# Minibinder edits against a Streptomyces SLOG family protein

The target is a SLOG family protein from Streptomyces.

Target sequence: MSDIRRVLVTGSRTWNDEQQIAGALLETLHNSLADGADGILVVHGARPHGPDAQAAEWCAAHDIAAEAHPADRETHGNDADYIRDRHMVAAGADVCLVFVAPCTSGKCRRPKPHNSHDANACAALAADAGIPVRRWTT

Starting binder sequence: SILLYLARIAAADESKLSPAERRLLEAARRIAEANRGRPENFVVTDEQRAELKRLANEAFRSEGMPTFPDEPTERALLLFVYFILRRAQ

Predicted starting complex, target first:
């Protein structure tokens, strides 16, 4: 039987450091193999920007399996991201990698609080489910 | 995939690596050491890239897998060096 470790990727939609994403994923692949696994499967929320997009591109470039979980906004409206994140965590993961970027004022909406809570929402669900979480910042 | 293969040789017991695989890993380690302390701005010279490509081809040939040179292969090798550099920090 193959032993494929599930790697949940999440974080700030404004994350743009592709090298850190690539490095973190390769480190996770290496550590999984060193622990006796046969490989990894990258689980992500299918957002068009940020860690989801960067992880998906990395997987495609290196022939690593990926599992995409798009939010269903037609069905769930404003709850779609939360419901999608709960489904991803319920599907299970061996580790969660969260990539958190600060909000820059030039790119934020005027009513200011950072979206740092939103960037960590999936990671918080993962932690509550007992999934180890590793955090990356710029 | 090339990156999976590279990750496997990095994770393996060195006693189980072929001579070609050992040379590749050692070259990657030398390049990473030359960049100690500057992972965000690491430099791989044209000569070092050529050496990595040559050594990778030797390792691939012993496994019956000649896929070099192409851009995805070079990208995987450079990421491999970066990974080794970051672990050494």
């Amino acid at each position: 039987m193959s032993d494929i470790r599930r790697v949940l990727v999440t974080g700030s939609r404004t994350w743009n450091d592709e090298q850190q994403i690539a490095g973190a994923l390769l480190e996770t692949l290496h550590n999984s193999l060193a622990d006796g696994a046969d490989g990894i499967l990258v689980v992500h929320g299918a957002r068009p920007h940020g860690p989801d997009a960067q992880a998906a591109e990395w997987c495609a470039a290196h022939d690593i399996a990926a599992e995409a979980h798009p939010a269903d906004r037609e069905t769930h409206g404003n709850d779609a991201d939360y419901i999608r994140d709960r489904h991803m965590v319920a599907a299970g993961a061996d580790v969660c990698l969260v990539f958190v970027a600060p909000c820059t004022s030039g790119k934020c909406r005027r009513p200011k609080p950072h979206n740092s809570h939103d960037a960590n929402a999936c990671a918080a669900l993962a932690a509550d489910a007992g999934i180890p979480v590793r955090r990356w910042t710029t | 995939s090339i990156l999976l293969y590279l990750a496997r040789i990095a994770a393996a017991d060195e006693s189980k690596l072929s001579p070609a695989e050992r040379r590749l890993l050692e070259a990657a380690r030398r390049i990473a050491e030359a960049n100690r302390g500057r992972p965000e701005n690491f430099v791989v010279t044209d000569e070092q890239r050529a050496e990595l490509k040559r050594l990778a081809n030797e390792a691939f040939r012993s496994e019956g897998m000649p896929t070099f040179p192409d851009e995805p292969t070079e990208r995987a090798l450079l990421l491999f060096v970066y990974f080794i550099l970051r672990r050494a920090q």

All structures and outcomes described here are computed predictions, and none has been measured in an experiment.

## The helix 1 and helix 4 contact surface

Round 1 makes F83Y in binder helix 4, where Phe83 rests against target Leu26, Glu27 and His30. The edit is expected to lower affinity sharply. The model can no longer place the binder with confidence, which suggests that the added hydroxyl is hard to accommodate at this site.

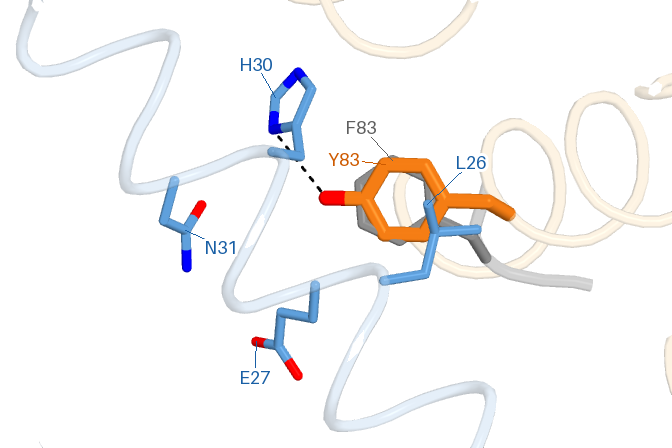
F83Y beside target Leu26, Glu27, His30 and Asn31, with the old side chain gray, the new one orange and target residues blue. Throughout, dashed lines are the polar contacts of just the one model drawn; some don't hold up in repeat predictions, and the text doesn't count them.

Round 2 combines L3K+A11S in binder helix 1. Leu3 contacts target Leu26, Trp58 and His62, while Ala11 meets target Leu33 and Ala34. The result is likely a far poorer binder than the current lead. No reliable complex emerges. Both edits bring polar groups to largely nonpolar contacts, a plausible cost, but their effects cannot be separated.

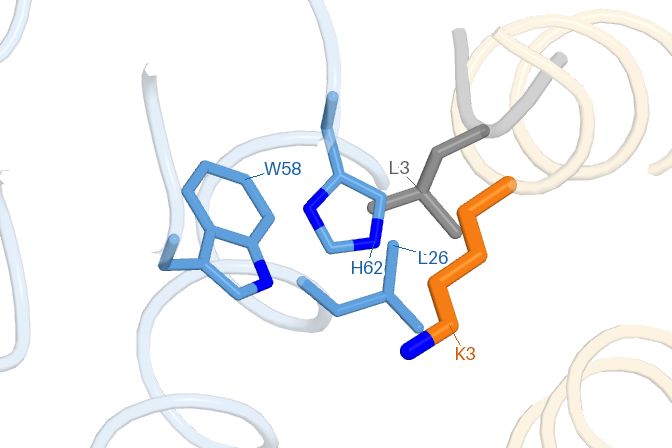
L3K beside target Leu26, Trp58 and His62.

Round 3 makes Y82Q in binder helix 4, replacing a ring that lies against target Gln19 and Gly23. Predicted affinity shows no real departure from the current lead, which remains the starting design. Gln82 only grazes target Gln19, so the ring's contacts appear dispensable.

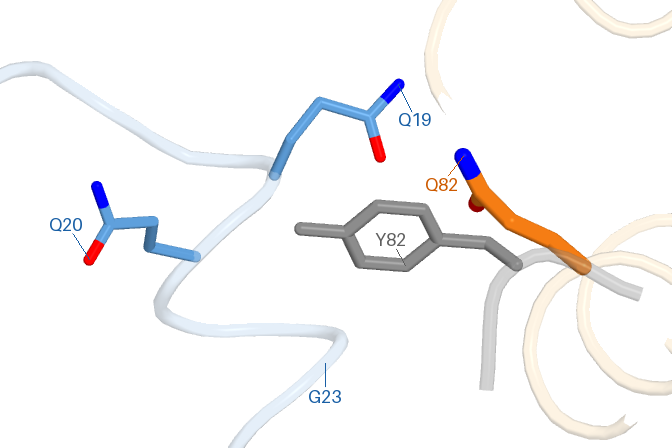
Y82Q beside target Gln19, Gln20 and Gly23.

Round 4 combines L4P+R75H. Binder Leu4, in helix 1, contacts target Leu29 and Leu33, and binder Arg75, in helix 4, forms a salt bridge with target Glu57. The pair is expected to lower affinity. Pro4 makes only glancing contact with target Leu29, Leu33, His62 and Ile64, while His75 brushes target His62 and lacks the salt bridge. Binder Ser1 rearranges its hydrogen bonds around target His62 and Asp63. Reduced packing, proline's constraint on the helix or the lost charge pair could each contribute.

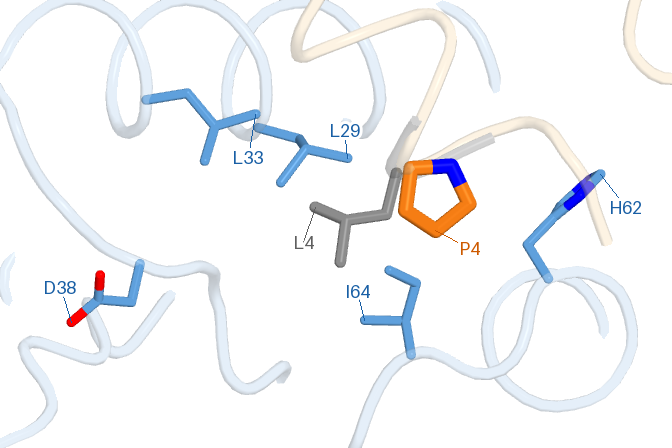
L4P beside target Leu29, Leu33, Asp38, His62 and Ile64.

Round 5 makes R75W alone, replacing the binder's salt-bridge partner for target Glu57. This is likely a much poorer binder than the current lead. Its position on the target becomes uncertain. A rigid, uncharged indole probably cannot reproduce the flexible polar reach of arginine.

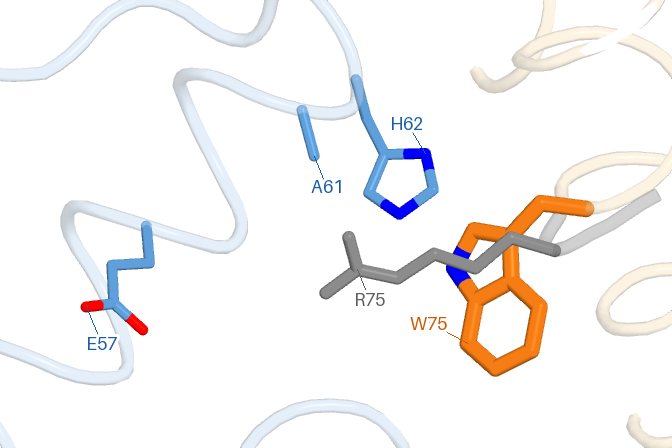
R75W beside target Glu57, Ala61 and His62.

## Helix 1 near target Leu33

Round 6 makes L4A, shortening the binder side chain that meets target Leu29 and Leu33. Predicted affinity declines from the current lead. Ala4 scarcely reaches either leucine, and binder Arg8 loses its hydrogen bond to the target Asp38 backbone. Binder Ala11 gains contact with target His30, and binder Arg75 bonds to the target Ala61 backbone, but these apparently do not compensate.

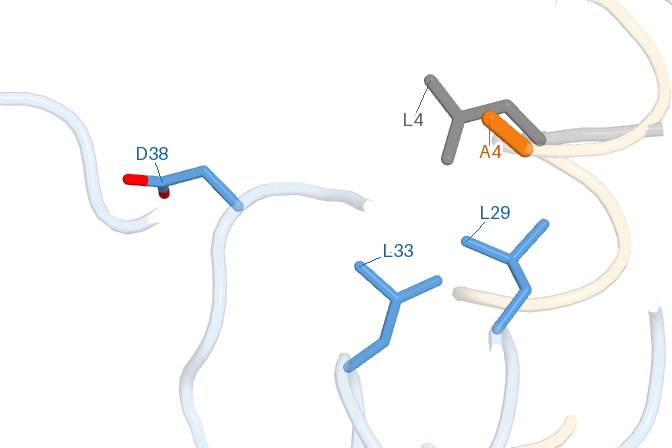
L4A beside target Leu29, Leu33 and Asp38.

Round 7 makes A11F, where the binder's methyl group sits against target Leu33 and Ala34. The edit is expected to reduce affinity substantially. Phe11 keeps both partners and adds target His30. However, binder Arg8 leaves target Leu33, the binder Ala10 backbone loses its hydrogen bond to target His30, and binder Leu79 leaves target Trp58. The ring probably displaces a closely fitted helix.

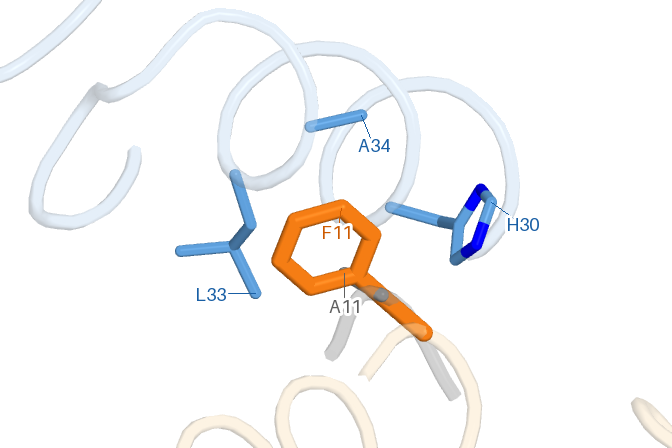
A11F beside target His30, Leu33 and Ala34.

Round 8 makes L4T, again replacing the binder leucine that contacts target Leu29 and Leu33. The result is likely a far better binder and becomes the current lead. Thr4 touches target Leu29, Leu33, Asp38 and Ile64 only lightly. Elsewhere, binder Ala7 gains contact with target His30 and binder Glu40 hydrogen-bonds to target Gln19, while binder Ala10 loses its backbone bond to His30. A compact, branched side chain may let the helix settle while filling space that alanine leaves empty, although the contacts do not explain so large a gain.

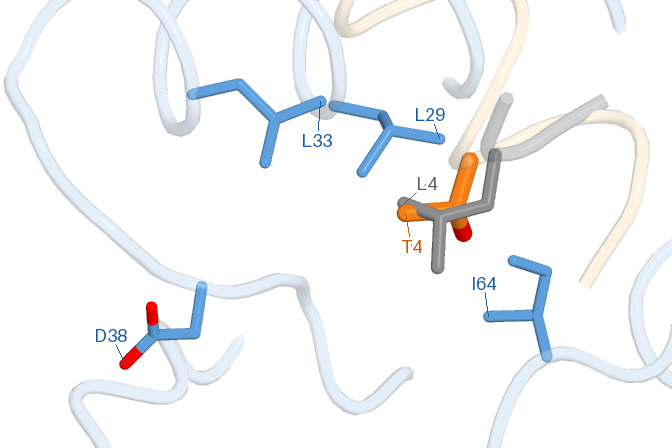
L4T beside target Leu29, Leu33, Asp38 and Ile64.

## Helix 4 and the loop at binder position 40

Round 9 applies R75W to the Thr4 design. Here binder Arg75 hydrogen-bonds to the target Ala61 backbone and lies against target Ala61 and His62. Predicted affinity falls steeply from the current lead. Trp75 merely skims His62, and the bond between binder Glu40 and target Gln19 disappears. Tryptophan thus seems a poor substitute whether arginine is reaching a carboxylate or the backbone.

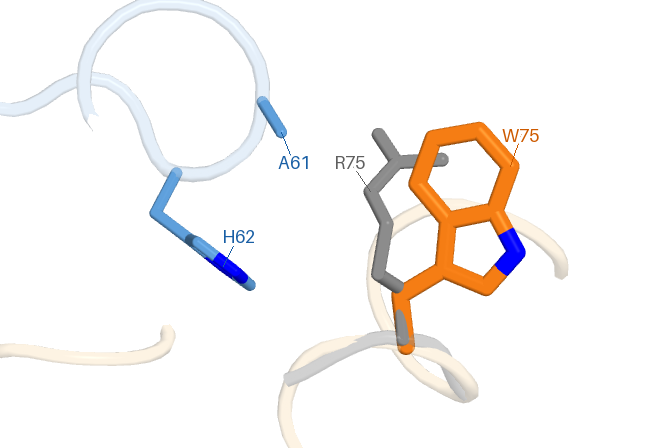
R75W beside target Ala61 and His62.

Round 10 combines E40N+F83Y. Binder Glu40, in a loop, hydrogen-bonds to target Gln19, and binder Phe83 contacts target Leu26, Glu27 and His30. The pair is expected to weaken binding greatly. The shorter Asn40 hardly reaches Gln19. Tyr83 keeps the ring's partners and adds a hydrogen bond to His30, but binder Ala7 loses target His30 and binder Tyr82 loses target Gly23. The new bond may come at the expense of the surrounding fit, though this round cannot apportion the loss between the edits.

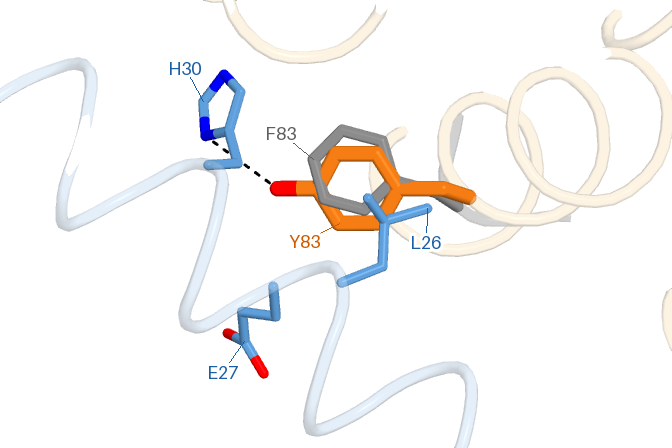
F83Y beside target Leu26, Glu27 and His30.

Round 11 makes F83Y alone in the Thr4 design, at the binder ring that meets target Leu26, Glu27 and His30. This is likely a far poorer binder than the current lead. Tyr83 retains those neighbors without a hydrogen bond to His30. Binder Ala7, Glu40 and Tyr82 lose their links to target His30, Gln19 and Gly23, respectively. The hydroxyl alone therefore suffices for a large predicted loss, probably by shifting how the binder sits.

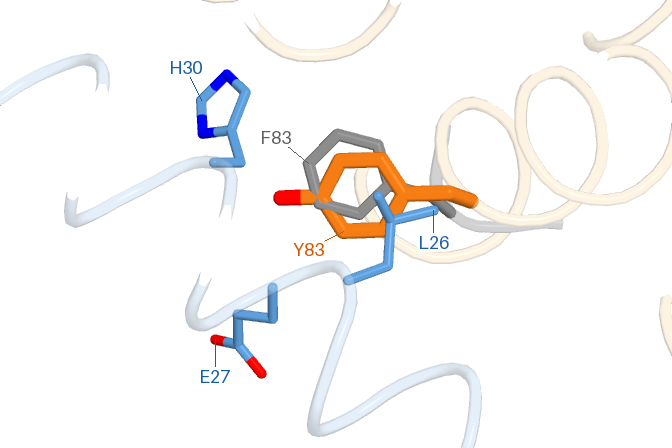
F83Y in the Thr4 design, beside target Leu26, Glu27 and His30.

## Positions around target Leu26, Leu29 and His30

Round 12 combines A7M+Y82E. Binder Ala7, in helix 1, contacts target Leu29 and His30, and binder Tyr82 contacts target Gln19 and Gly23. Predicted affinity improves, and this design becomes the current lead. Met7 keeps alanine's partners and extends to target Leu26, whereas Glu82 makes no lasting contact. Binder Leu79 withdraws from target Ala22 and Leu26, and binder Glu40 loses target Gln19. Methionine's added nonpolar reach is a plausible source of the gain, but neither edit is tested alone.

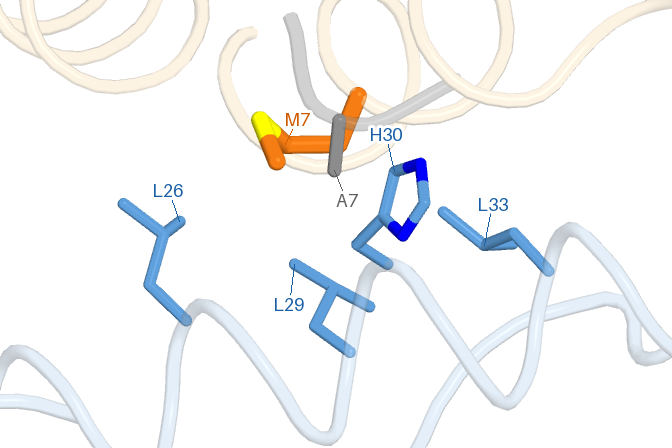
A7M beside target Leu26, Leu29, His30 and Leu33.

Round 13 makes M7Y, replacing the binder side chain that spans target Leu26, Leu29 and His30. The edit is expected to lower affinity markedly. The model finds no dependable binding arrangement. A broad, rigid ring with a polar tip probably cannot fit where the slender methionine does.

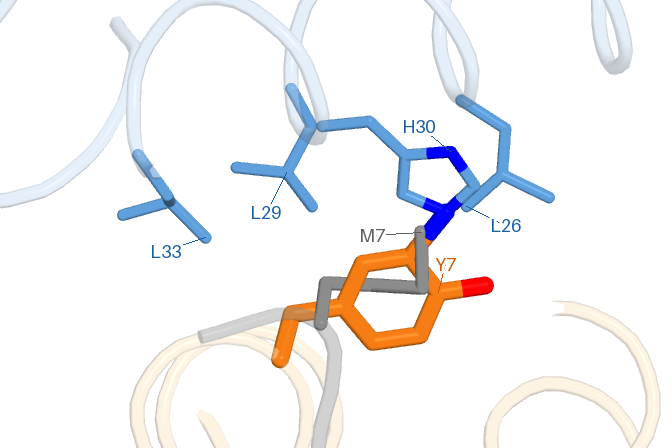
M7Y beside target Leu26, Leu29, His30 and Leu33.

Round 14 makes E40N in the binder loop, where Glu40 now has no persistent target partner. The variant is likely on par with the current lead and is not carried forward. Asn40 also stays free of the target, consistent with a position that contributes little in this design.

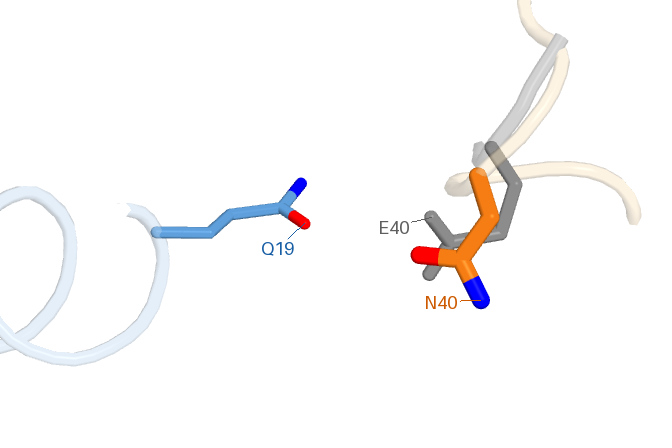
E40N near target Gln19.

Round 15 makes T4Y at binder Thr4, which rests on target Leu33 in the current lead. Predicted affinity shows a large decline. Tyr4 instead reaches target Leu29, Gly39 and Ile64 and hydrogen-bonds to the backbone of target Ile40. The new contacts do not account for the loss, though the bulky ring may prevent helix 1 from seating well.

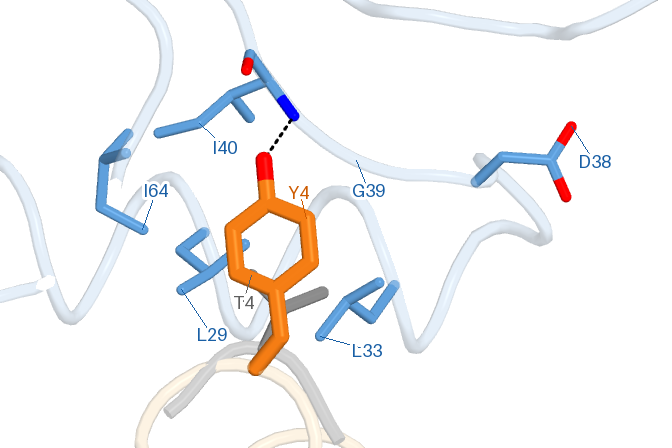
T4Y beside target Leu29, Leu33, Asp38, Gly39, Ile40 and Ile64.

Round 16 makes R87Y near the end of binder helix 4, where Arg87 only brushes target His30 and Asn31. The edit is expected to lower affinity. Tyr87 lies against target Glu27, and binder Leu3 gains contact with target Leu29. These additions do not explain the decline, but removing a positive charge near the acidic Glu27 may contribute.

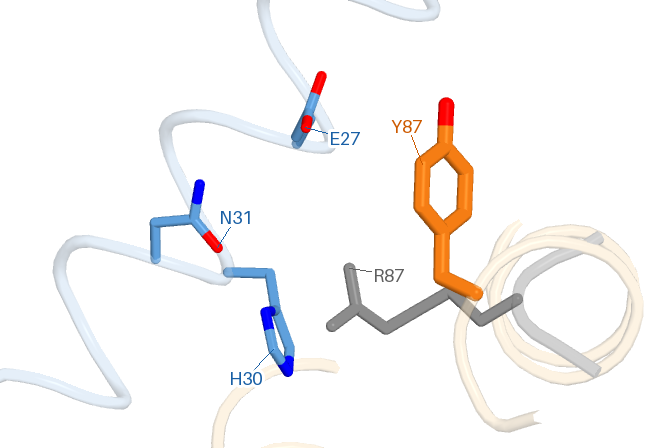
R87Y beside target Glu27, His30 and Asn31.

Round 17 makes M7L, exchanging the binder methionine that contacts target Leu26, Leu29 and His30 for a branched side chain of similar size. This is likely a poorer binder than the current lead. Leu7 keeps Leu29 and His30 but misses Leu26. The comparison suggests that methionine's length and flexibility matter in addition to its nonpolar character.

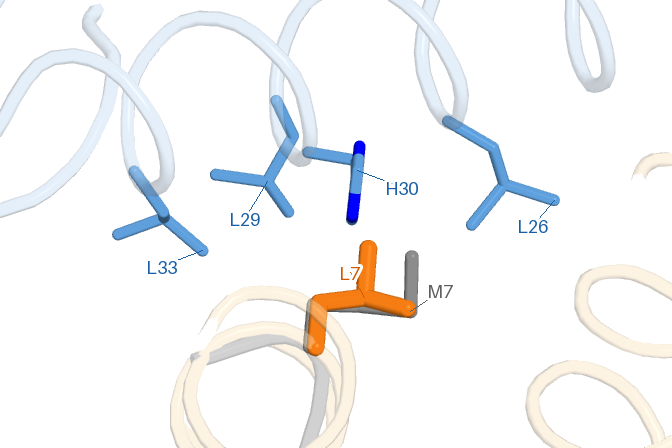
M7L beside target Leu26, Leu29, His30 and Leu33.

Round 18 combines F60M+L79G. Binder Phe60, in helix 3, has no sustained target contact, while binder Leu79, in helix 4, touches target His62. Predicted affinity stays about level with the current lead, so neither edit is kept. Met60 remains off the interface, and Gly79 grazes target Leu26. Binder Leu3 and Arg75 gain contacts with target Leu29 and Ala61, respectively, which may offset the missing leucine.

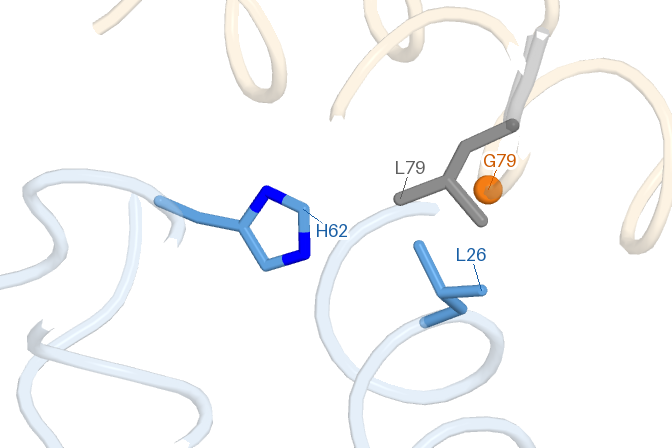
L79G beside target Leu26 and His62.

Round 19 combines T4S+F83A. Binder Thr4 contacts target Leu33, and binder Phe83 contacts target Leu26 and His30. The pair is expected to reduce affinity. Ser4 only skims target Leu33 and Ile64, and Ala83 keeps Leu26 but loses His30. Binder Leu79 and Glu82 move onto target Leu26, binder Leu3 shifts from Leu26 to Leu29, and binder Arg75 loses its bond to the target Ala61 backbone. Both edits remove nonpolar surface, and either could underlie the decline.

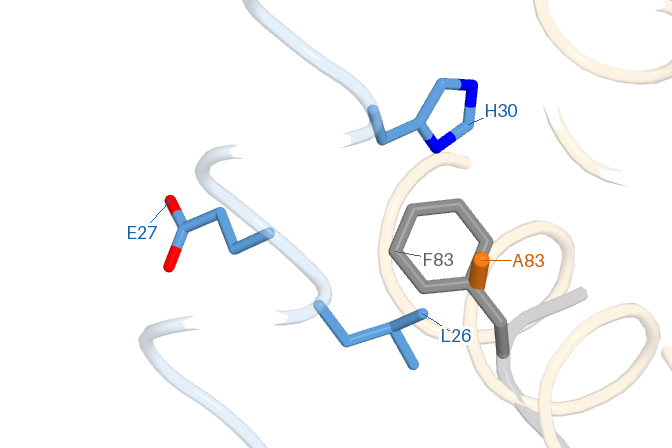
F83A beside target Leu26, Glu27 and His30.

## The interface as a whole

The best design is the lead from round 12, carrying L4T+A7M+Y82E. Its interface is modelled with confidence, and it is predicted to bind far better than the starting design.

Final binder sequence: SILTYLMRIAAADESKLSPAERRLLEAARRIAEANRGRPENFVVTDEQRAELKRLANEAFRSEGMPTFPDEPTERALLLFVEFILRRAQ

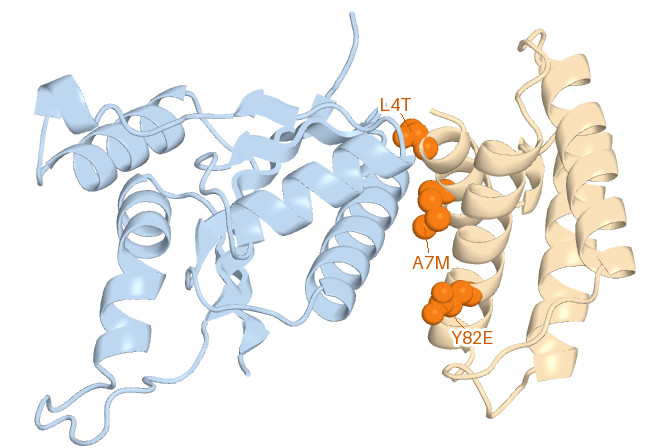
The final complex, with the target pale blue, the binder pale orange and the side chains changed from the start shown as orange spheres.

The predictions favor a close fit of binder helices 1 and 4 against target Leu26, Leu29, His30 and Leu33, extending to Trp58 and His62. On helix 1, binder position 4 does best with compact, branched threonine, ahead of leucine, alanine and tyrosine. Position 7 favors a long, flexible, nonpolar methionine over leucine or tyrosine. Small Ala11 suits the approach to target Leu33 and Ala34, and nonpolar Leu3 is worth retaining, although it is changed only alongside another edit.

On helix 4, the predictions favor an unsubstituted phenyl ring at position 83 and arginine at positions 75 and 87. Binder Ser1 and Arg8 bond to the target backbone at His62 and Asp38, but neither is edited. Positions 40 and 82 appear more tolerant, as do 60 and 79 when changed together.

The changes to avoid are aromatic rings at binder positions 4, 7, 11, 75 and 87, and a ring hydroxyl at 83. Several of these add contacts yet lower predicted affinity, so this target appears to favor side chains that preserve the seating of both helices.